Student: The target is a bacterial protein annotated as calpastatin: MAALDRFVEAQSRDYPSVVAELQRGSKRSHWIWYIFPQVAGLGRSETARFYAISTLSEAKAYLAHPLLGARLRECVQLMLCWQPERSAATILGELDAMKLRSSLTLFEAAGGGALFGRAIDGFFEGRRDENTLRIVGLTAPRTK

The starting design is a 63-residue minibinder: PPPEEELSPEERERRRRRRRIARKLYKIARAGYLAGVAAGVDPLIAERLYFIAFKLIAILIEA

Co-folded model of the target and the binder:
């Protein structure tokens, strides 16, 4: 299987439901791993390992992917439209909000642009996920 | 945009209002995309127009 096909296949059936749940401000189904992917080494479950992003280079490829990159940015914007009215934990649940923070940190480090930093600032007081930065070999960037 | 703690109460309320408006506009844009595809618009063209609209809404609301 090509490296990113697993994300395309996972999203092929449920992406409309993901958007609807984010537009309602409340996650109802199980999609966090392939909508907000984390770097490998954080999640312990089989699902977390299957959808883990192995390297910064793979994260960059994800961002450049015409479908996956566009969808990732769409989902982050839909989350941001709830800030400050709803917290990430209110929308996603406590554990999945932590996964969101890890994912935003990864894609910011991969060069995704200001959107990811704005989301970290809005939902997490600018606090990047130090475990993600350690795994990819970077120090925390300054906020802004 | 500046962090929440740097905003006055009035600026925070303005940001909340803009984001509530953005949520409505994103729903309208998505509904338009789905309706266009159902009416026979080329799905690739409909998707491109949708993401252009989505990006413009984000720029206007977050400015």
């Amino acid at each position: 299987m090509a490296a990113l096909d697993r994300f395309v296949e996972a999203q092929s059936r449920d992406y409309p439901s993901v958007v609807a749940e984010l537009q309602r401000g409340s996650k109802r189904s199980h999609w966090i791993w392939y909508i907000f992917p984390q770097v490998a080494g954080l999640g312990r479950s089989e699902t977390a390992r299957f959808y883990a992003i192995s390297t910064l280079s793979e994260a960059k490829a994800y961002l450049a992917h015409p479908l996956l990159g566009a969808r990732l940015r769409e989902c982050v914007q839909l989350m941001l439209c709830w800030q400050p009215e709803r917290s990430a934990a209110t929308i996603l649940g406590e554990l999945d909000a932590m996964k969101l923070r890890s994912s935003l940190t990864l894609f910011e480090a991969a060069g995704g642009g200001a959107l990811f930093g704005r989301a970290i600032d809005g939902f997490f007081e600018g606090r990047r996920d130090e475990n993600t930065l350690r795994i990819v070999g970077l120090t925390a960037p300054r906020t802004k | 945009p500046p962090p929440e703690e740097e905003l006055s109460p009035e600026e925070r309320e303005r940001r909340r209002r803009r984001r509530r408006i953005a949520r409505k506009l994103y729903k309208i844009a998505r509904a338009g995309y789905l309706a266009g595809v159902a009416a026979g618009v080329d799905p690739l063209i409909a998707e491109r127009l949708y993401f252009i609209a989505f990006k413009l809404i984000a720029i206007l609301i977050e400015a």

How does it sit on the target?

Tutor: All structures and outcomes here are computed predictions, untested by experiment. On the binder's first helix, R16, R19 and R23 meet the target stretch from C81 to E85, Y26 rests on target L78 and C81, and K27 and R30 touch target Q23 and V19, respectively. On its second helix, Y50, F51, F54 and A58 cover target A70, E74, Q77 and L78. In its opening loop, P1 reaches target R118 and E4 reaches target P84.

Student: Each variant is compared with the best design so far, the reference. What does Y26F do?

Tutor: It is predicted to strengthen binding and becomes the reference. The ring still lies against target L78 and C81, and the residue's backbone gains a hydrogen bond to target Q23. This nonpolar patch may prefer a ring without a hydroxyl.

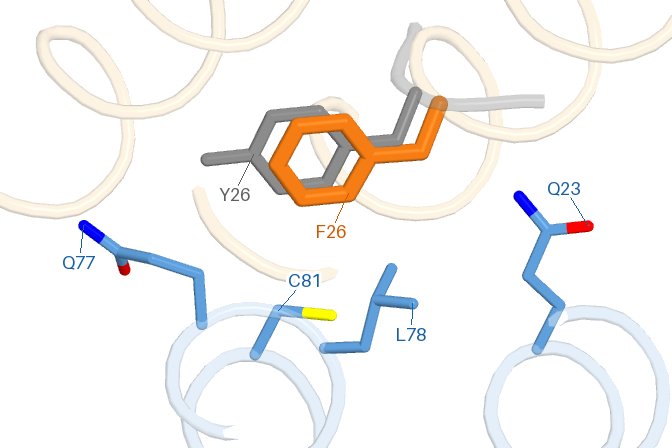
Y26F near target Q23, L78 and C81, with the old side chain gray, the new one orange and target residues blue. Throughout, dashed lines are the polar contacts of just the one model drawn; the text follows the consensus of the predictions, so the two can differ.

Student: What about F54L, on the second helix?

Tutor: The predicted effect is strongly negative, so F54 stays. Phenylalanine lies against target E74 and Q77, whereas the leucine variant cannot be placed reliably on the target. Leucine probably lacks the reach and broad face of the ring.

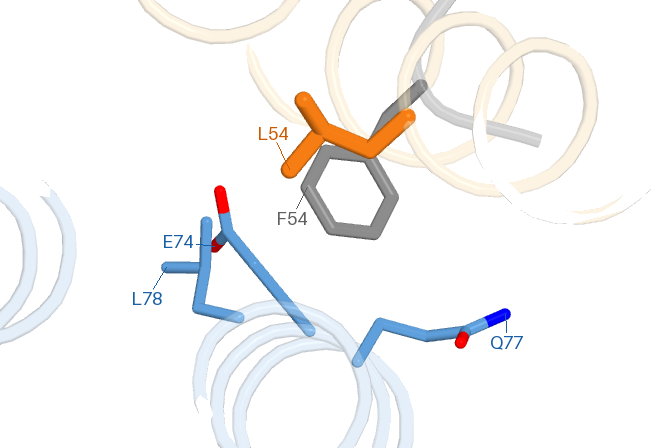
F54L near target E74, Q77 and L78.

Student: And R19V, on the first helix?

Tutor: It is predicted to weaken binding greatly and is dropped. Arginine touches target C81 and hydrogen-bonds to the side chain and backbone of target Q83. With valine, no dependable binding arrangement emerges, perhaps because it is too short to span the gap.

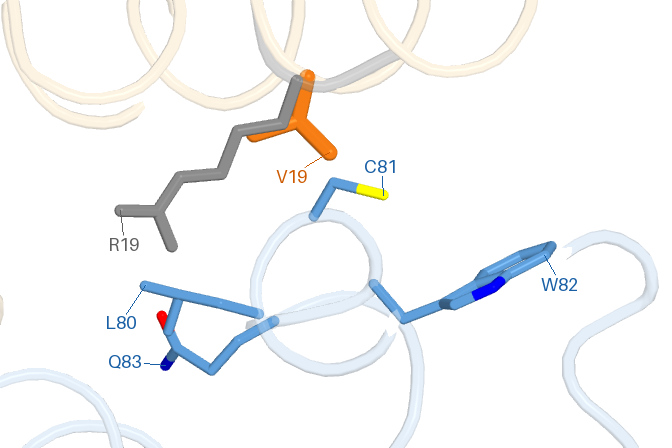
R19V, laid onto the earlier design's pose, near target L80, C81 and Q83.

Student: How does K27E fare?

Tutor: It is predicted to be very damaging, and K27 remains. The first-helix lysine leans on target Q23, but with glutamate the binder's placement becomes uncertain. Either the shorter side chain or the reversed charge could be responsible.

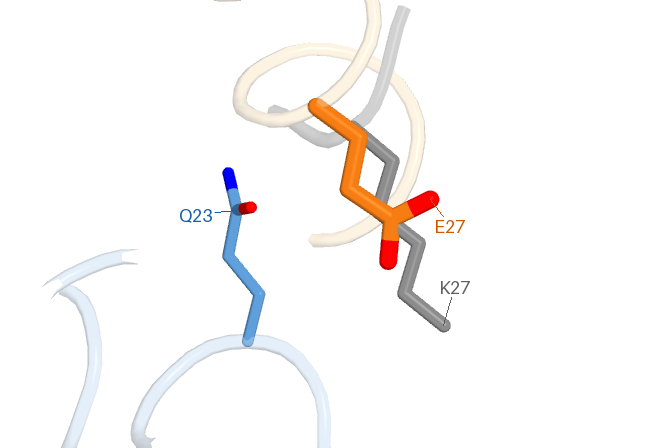
K27E beside target Q23.

Student: What happens with R23F, one turn away?

Tutor: Predicted binding is much weaker, so R23 stays. Arginine lies on target C81 and W82, hydrogen-bonds to that cysteine's backbone and forms a salt bridge with target E85. Phenylalanine can supply neither polar interaction, which may be why the variant finds no convincing fit.

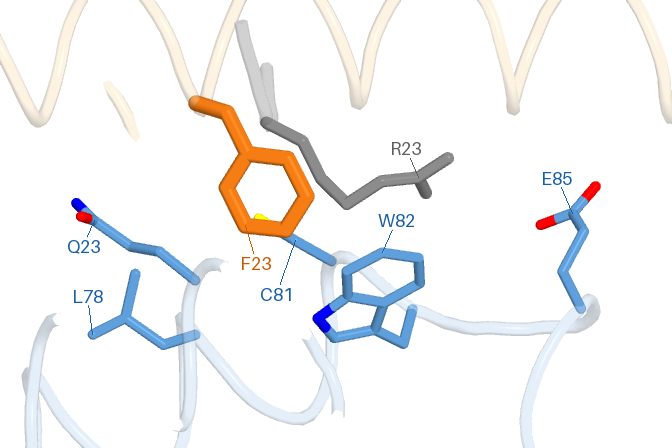
R23F near target C81, W82 and E85.

Student: And E4Y, in the opening loop?

Tutor: This mutation is predicted to be advantageous and is carried forward. Glutamate only grazes target Q83 and P84, while tyrosine settles against the proline, although binder I61 loses contact with target C81. Aromatic rings pair well with proline, but removing the negative charge could also matter.

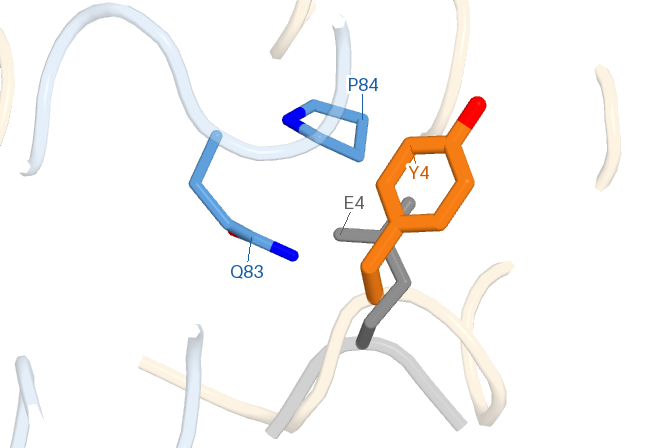
E4Y beside target Q83 and P84.

Student: What do R19F and A63V do together?

Tutor: Their predicted effect is positive, and both enter the reference. F19 trades arginine's hydrogen bonds to target L80 and Q83 for packing across target L80, C81 and Q83. At the binder's tail, where alanine has no lasting contact, V63 touches target Q77 and C81, and its backbone hydrogen-bonds to target R118. Binder R30 loses a salt bridge to target E74, and binder A58 leaves target Q77. Neither mutation can be credited separately here.

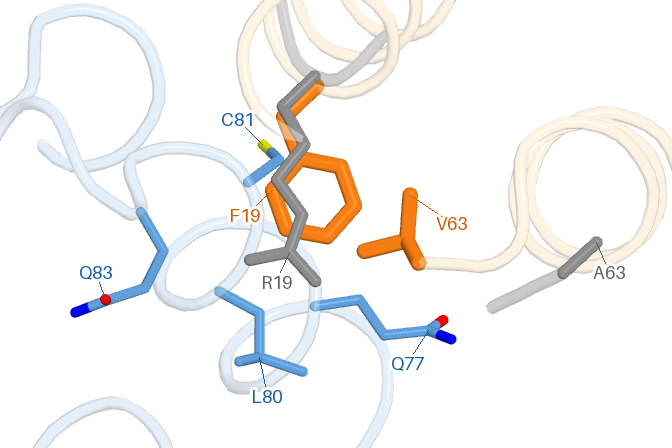
R19F and A63V near target Q77, L80, C81 and Q83.

Student: What about F54Y?

Tutor: It is predicted to weaken binding sharply, so the reference stands. F54 nestles among target E74, Q77 and L78, and with tyrosine the binder has no trustworthy placement. The site may have no room or partner for a hydroxyl.

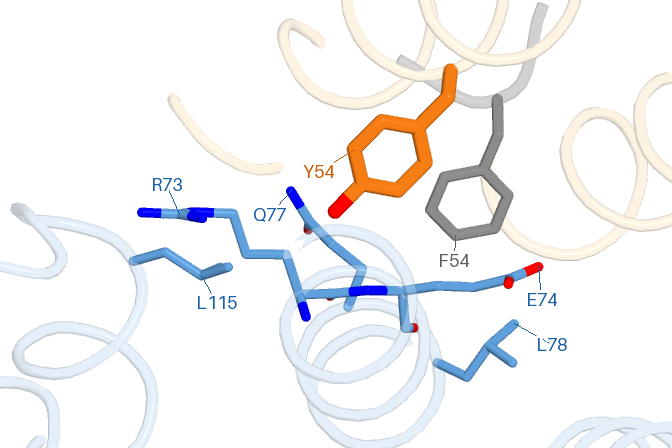
F54Y near target R73, E74, Q77, L78 and L115.

Student: And R30W, on the first helix?

Tutor: It is predicted to strengthen binding and is kept. Arginine touches target V19, while tryptophan spreads over target P16, V19 and Q23, plausibly covering this largely nonpolar surface better. The backbone of binder V63 also gains a hydrogen bond to target Q77.

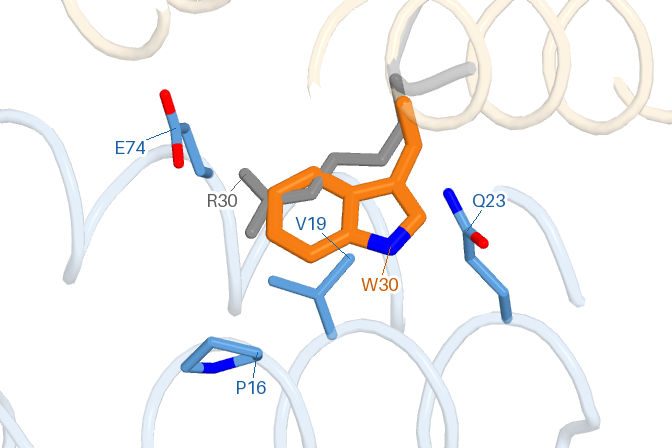
R30W near target P16, V19 and Q23.

Student: Does V63L change anything at the tail?

Tutor: It is predicted to be tolerated, with no clear gain, so V63 stays. Leucine adds contact with target L80 and C81 and keeps the backbone hydrogen bond to target R118, but loses the one to target Q77. These changes may cancel.

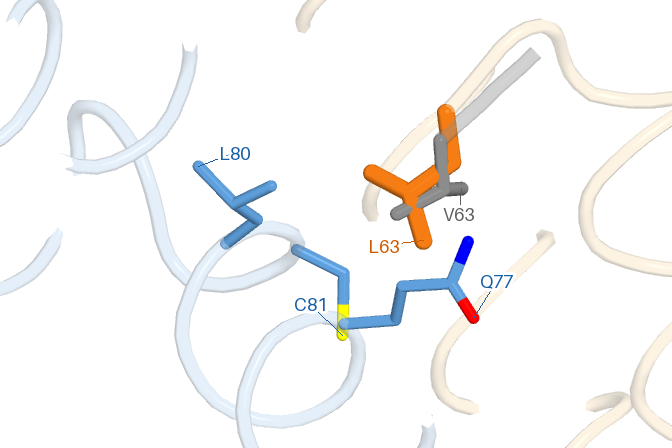
V63L near target Q77, L80 and C81.

Student: How does F54L fare in the current reference?

Tutor: Again the predicted effect is strongly negative, and F54 is retained. Of the ring's target partners, E74, Q77 and L78, leucine keeps only E74. Binder F26 and A58 pick up target Q77 as binder V63 stops resting on it, which apparently does not compensate.

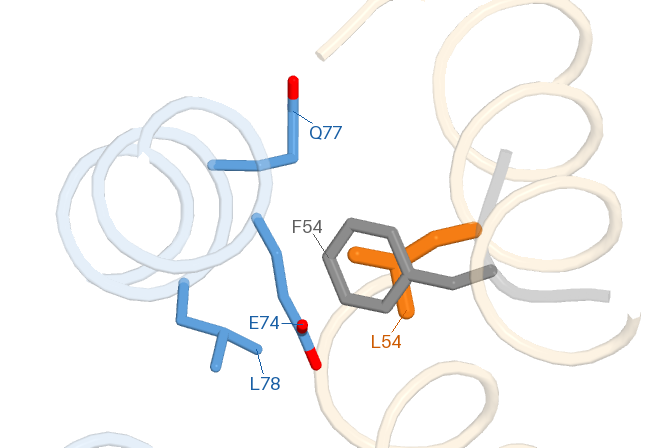
F54L beside target E74, Q77 and L78.

Student: What about Y4F together with F19R?

Tutor: The pair is predicted to weaken binding and is dropped. F4 still rests on target P84, and R19 recovers its hydrogen bonds to target L80 and Q83. Binder A58 regains target Q77, and binder E62 forms a salt bridge with target R118, but binder V63 lets go of both those residues. That loss may be the cost, though neither mutation can be singled out.

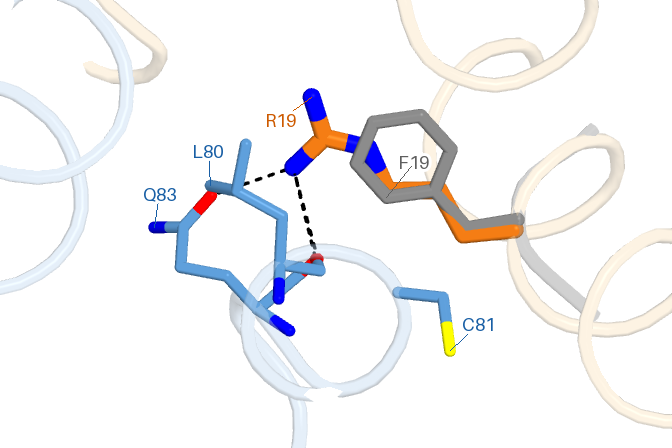
F19R near target L80, C81 and Q83.

Student: And I61T, late in the second helix?

Tutor: It is predicted to be advantageous and joins the reference. Neither isoleucine nor threonine touches the target consistently here, so the contacts do not explain the gain.

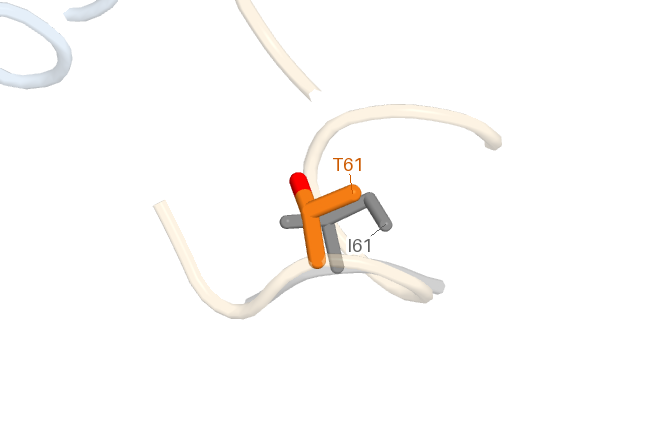
I61T, with no target residue close enough to be drawn.

Student: What do L34R and F51R do together?

Tutor: They are predicted to strengthen binding, and both are kept. Position 34, on the first helix, makes no persistent contact either way. On the second helix, F51 lies on target L67, A70 and R71, whereas R51 keeps target A70 and forms a salt bridge with target E74, which binder Y50 releases. The bridge may outweigh having like charges close together, binder R51 near target R71 and binder E47 near target E74, but each mutation's share is unknown.

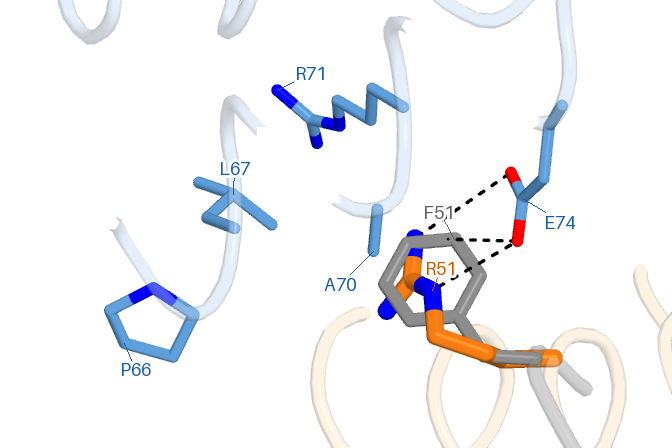
F51R near target L67, A70, R71 and E74.

Student: How about F54I?

Tutor: It is predicted to be damaging, so F54 stays. Isoleucine merely brushes target Q77 and gives up target E74 and L78. Among other shifts, binder W30 gains target Y15, and binder F26 loses its hydrogen bond to target Q23. Like leucine, isoleucine seems unable to fill the ring's place.

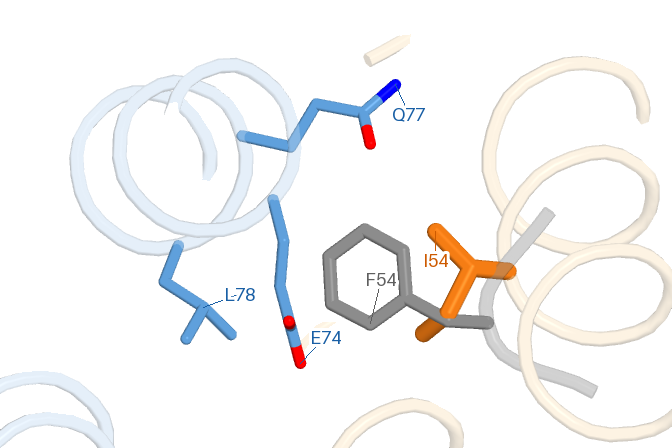
F54I near target E74, Q77 and L78.

Student: And F19R by itself?

Tutor: Predicted binding is essentially unchanged, and the reference keeps F19. Arginine also lies along target L80 and C81, and it hydrogen-bonds to target L80 and Q83. A long polar side chain and a large ring both seem to serve here, unlike short valine. This hints that position 19 alone does not account for the earlier paired results, though the surrounding sequence differs.

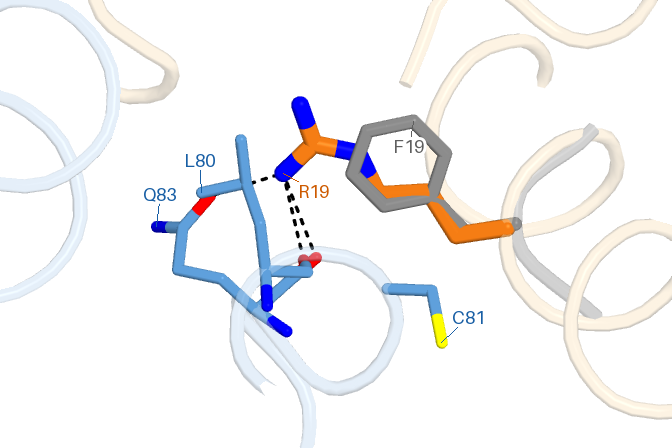
F19R beside target L80, C81 and Q83.

Student: What does Y4Q do?

Tutor: The predicted effect is about neutral, so Y4 stays. Glutamine loses the contact with target P84, and binder P1 leaves target R118. Since the ring seems dispensable, the earlier gain from E4Y may owe more to removing glutamate.

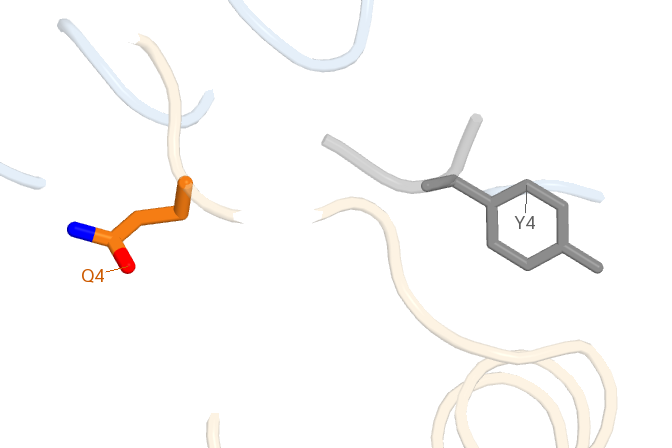
Y4Q, with the old binder laid onto the new pose and no target residue close enough to be drawn.

Student: Which design is best overall?

Tutor: The one carrying E4Y, R19F, Y26F, R30W, L34R, F51R, I61T and A63V: PPPYEELSPEERERRRRRFRIARKLFKIAWAGYRAGVAAGVDPLIAERLYRIAFKLIAILTEV

It is predicted to bind far better than the start, with a confidently modelled interface.

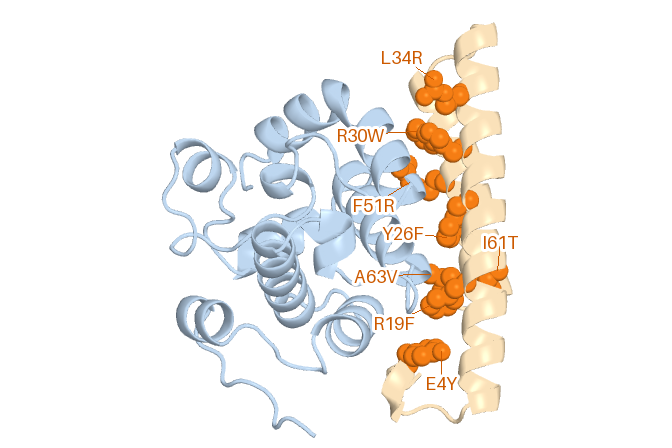
The final complex, with the target pale blue, the binder pale orange and side chains that differ from the start as orange spheres.

Student: So what does this target want from a binder?

Tutor: The predictions favor an aromatic core: binder F54 on target E74, Q77 and L78, binder F26 on target L78 and C81, and binder W30 on target P16, V19 and Q23. Around it they favor long, positive side chains, with binder R23 pairing with target E85 and binder K27 lying on target Q23. Binder R51 beside target E74 may help too, though it is never tried alone.

Binder position 19 accepts phenylalanine or arginine, position 63 valine or leucine, and position 4 tyrosine or glutamine, while threonine is favored over isoleucine at 61. The predictions argue against valine at 19, phenylalanine at 23, glutamate at 27, and replacing F54, even with something as similar as tyrosine, leucine or isoleucine.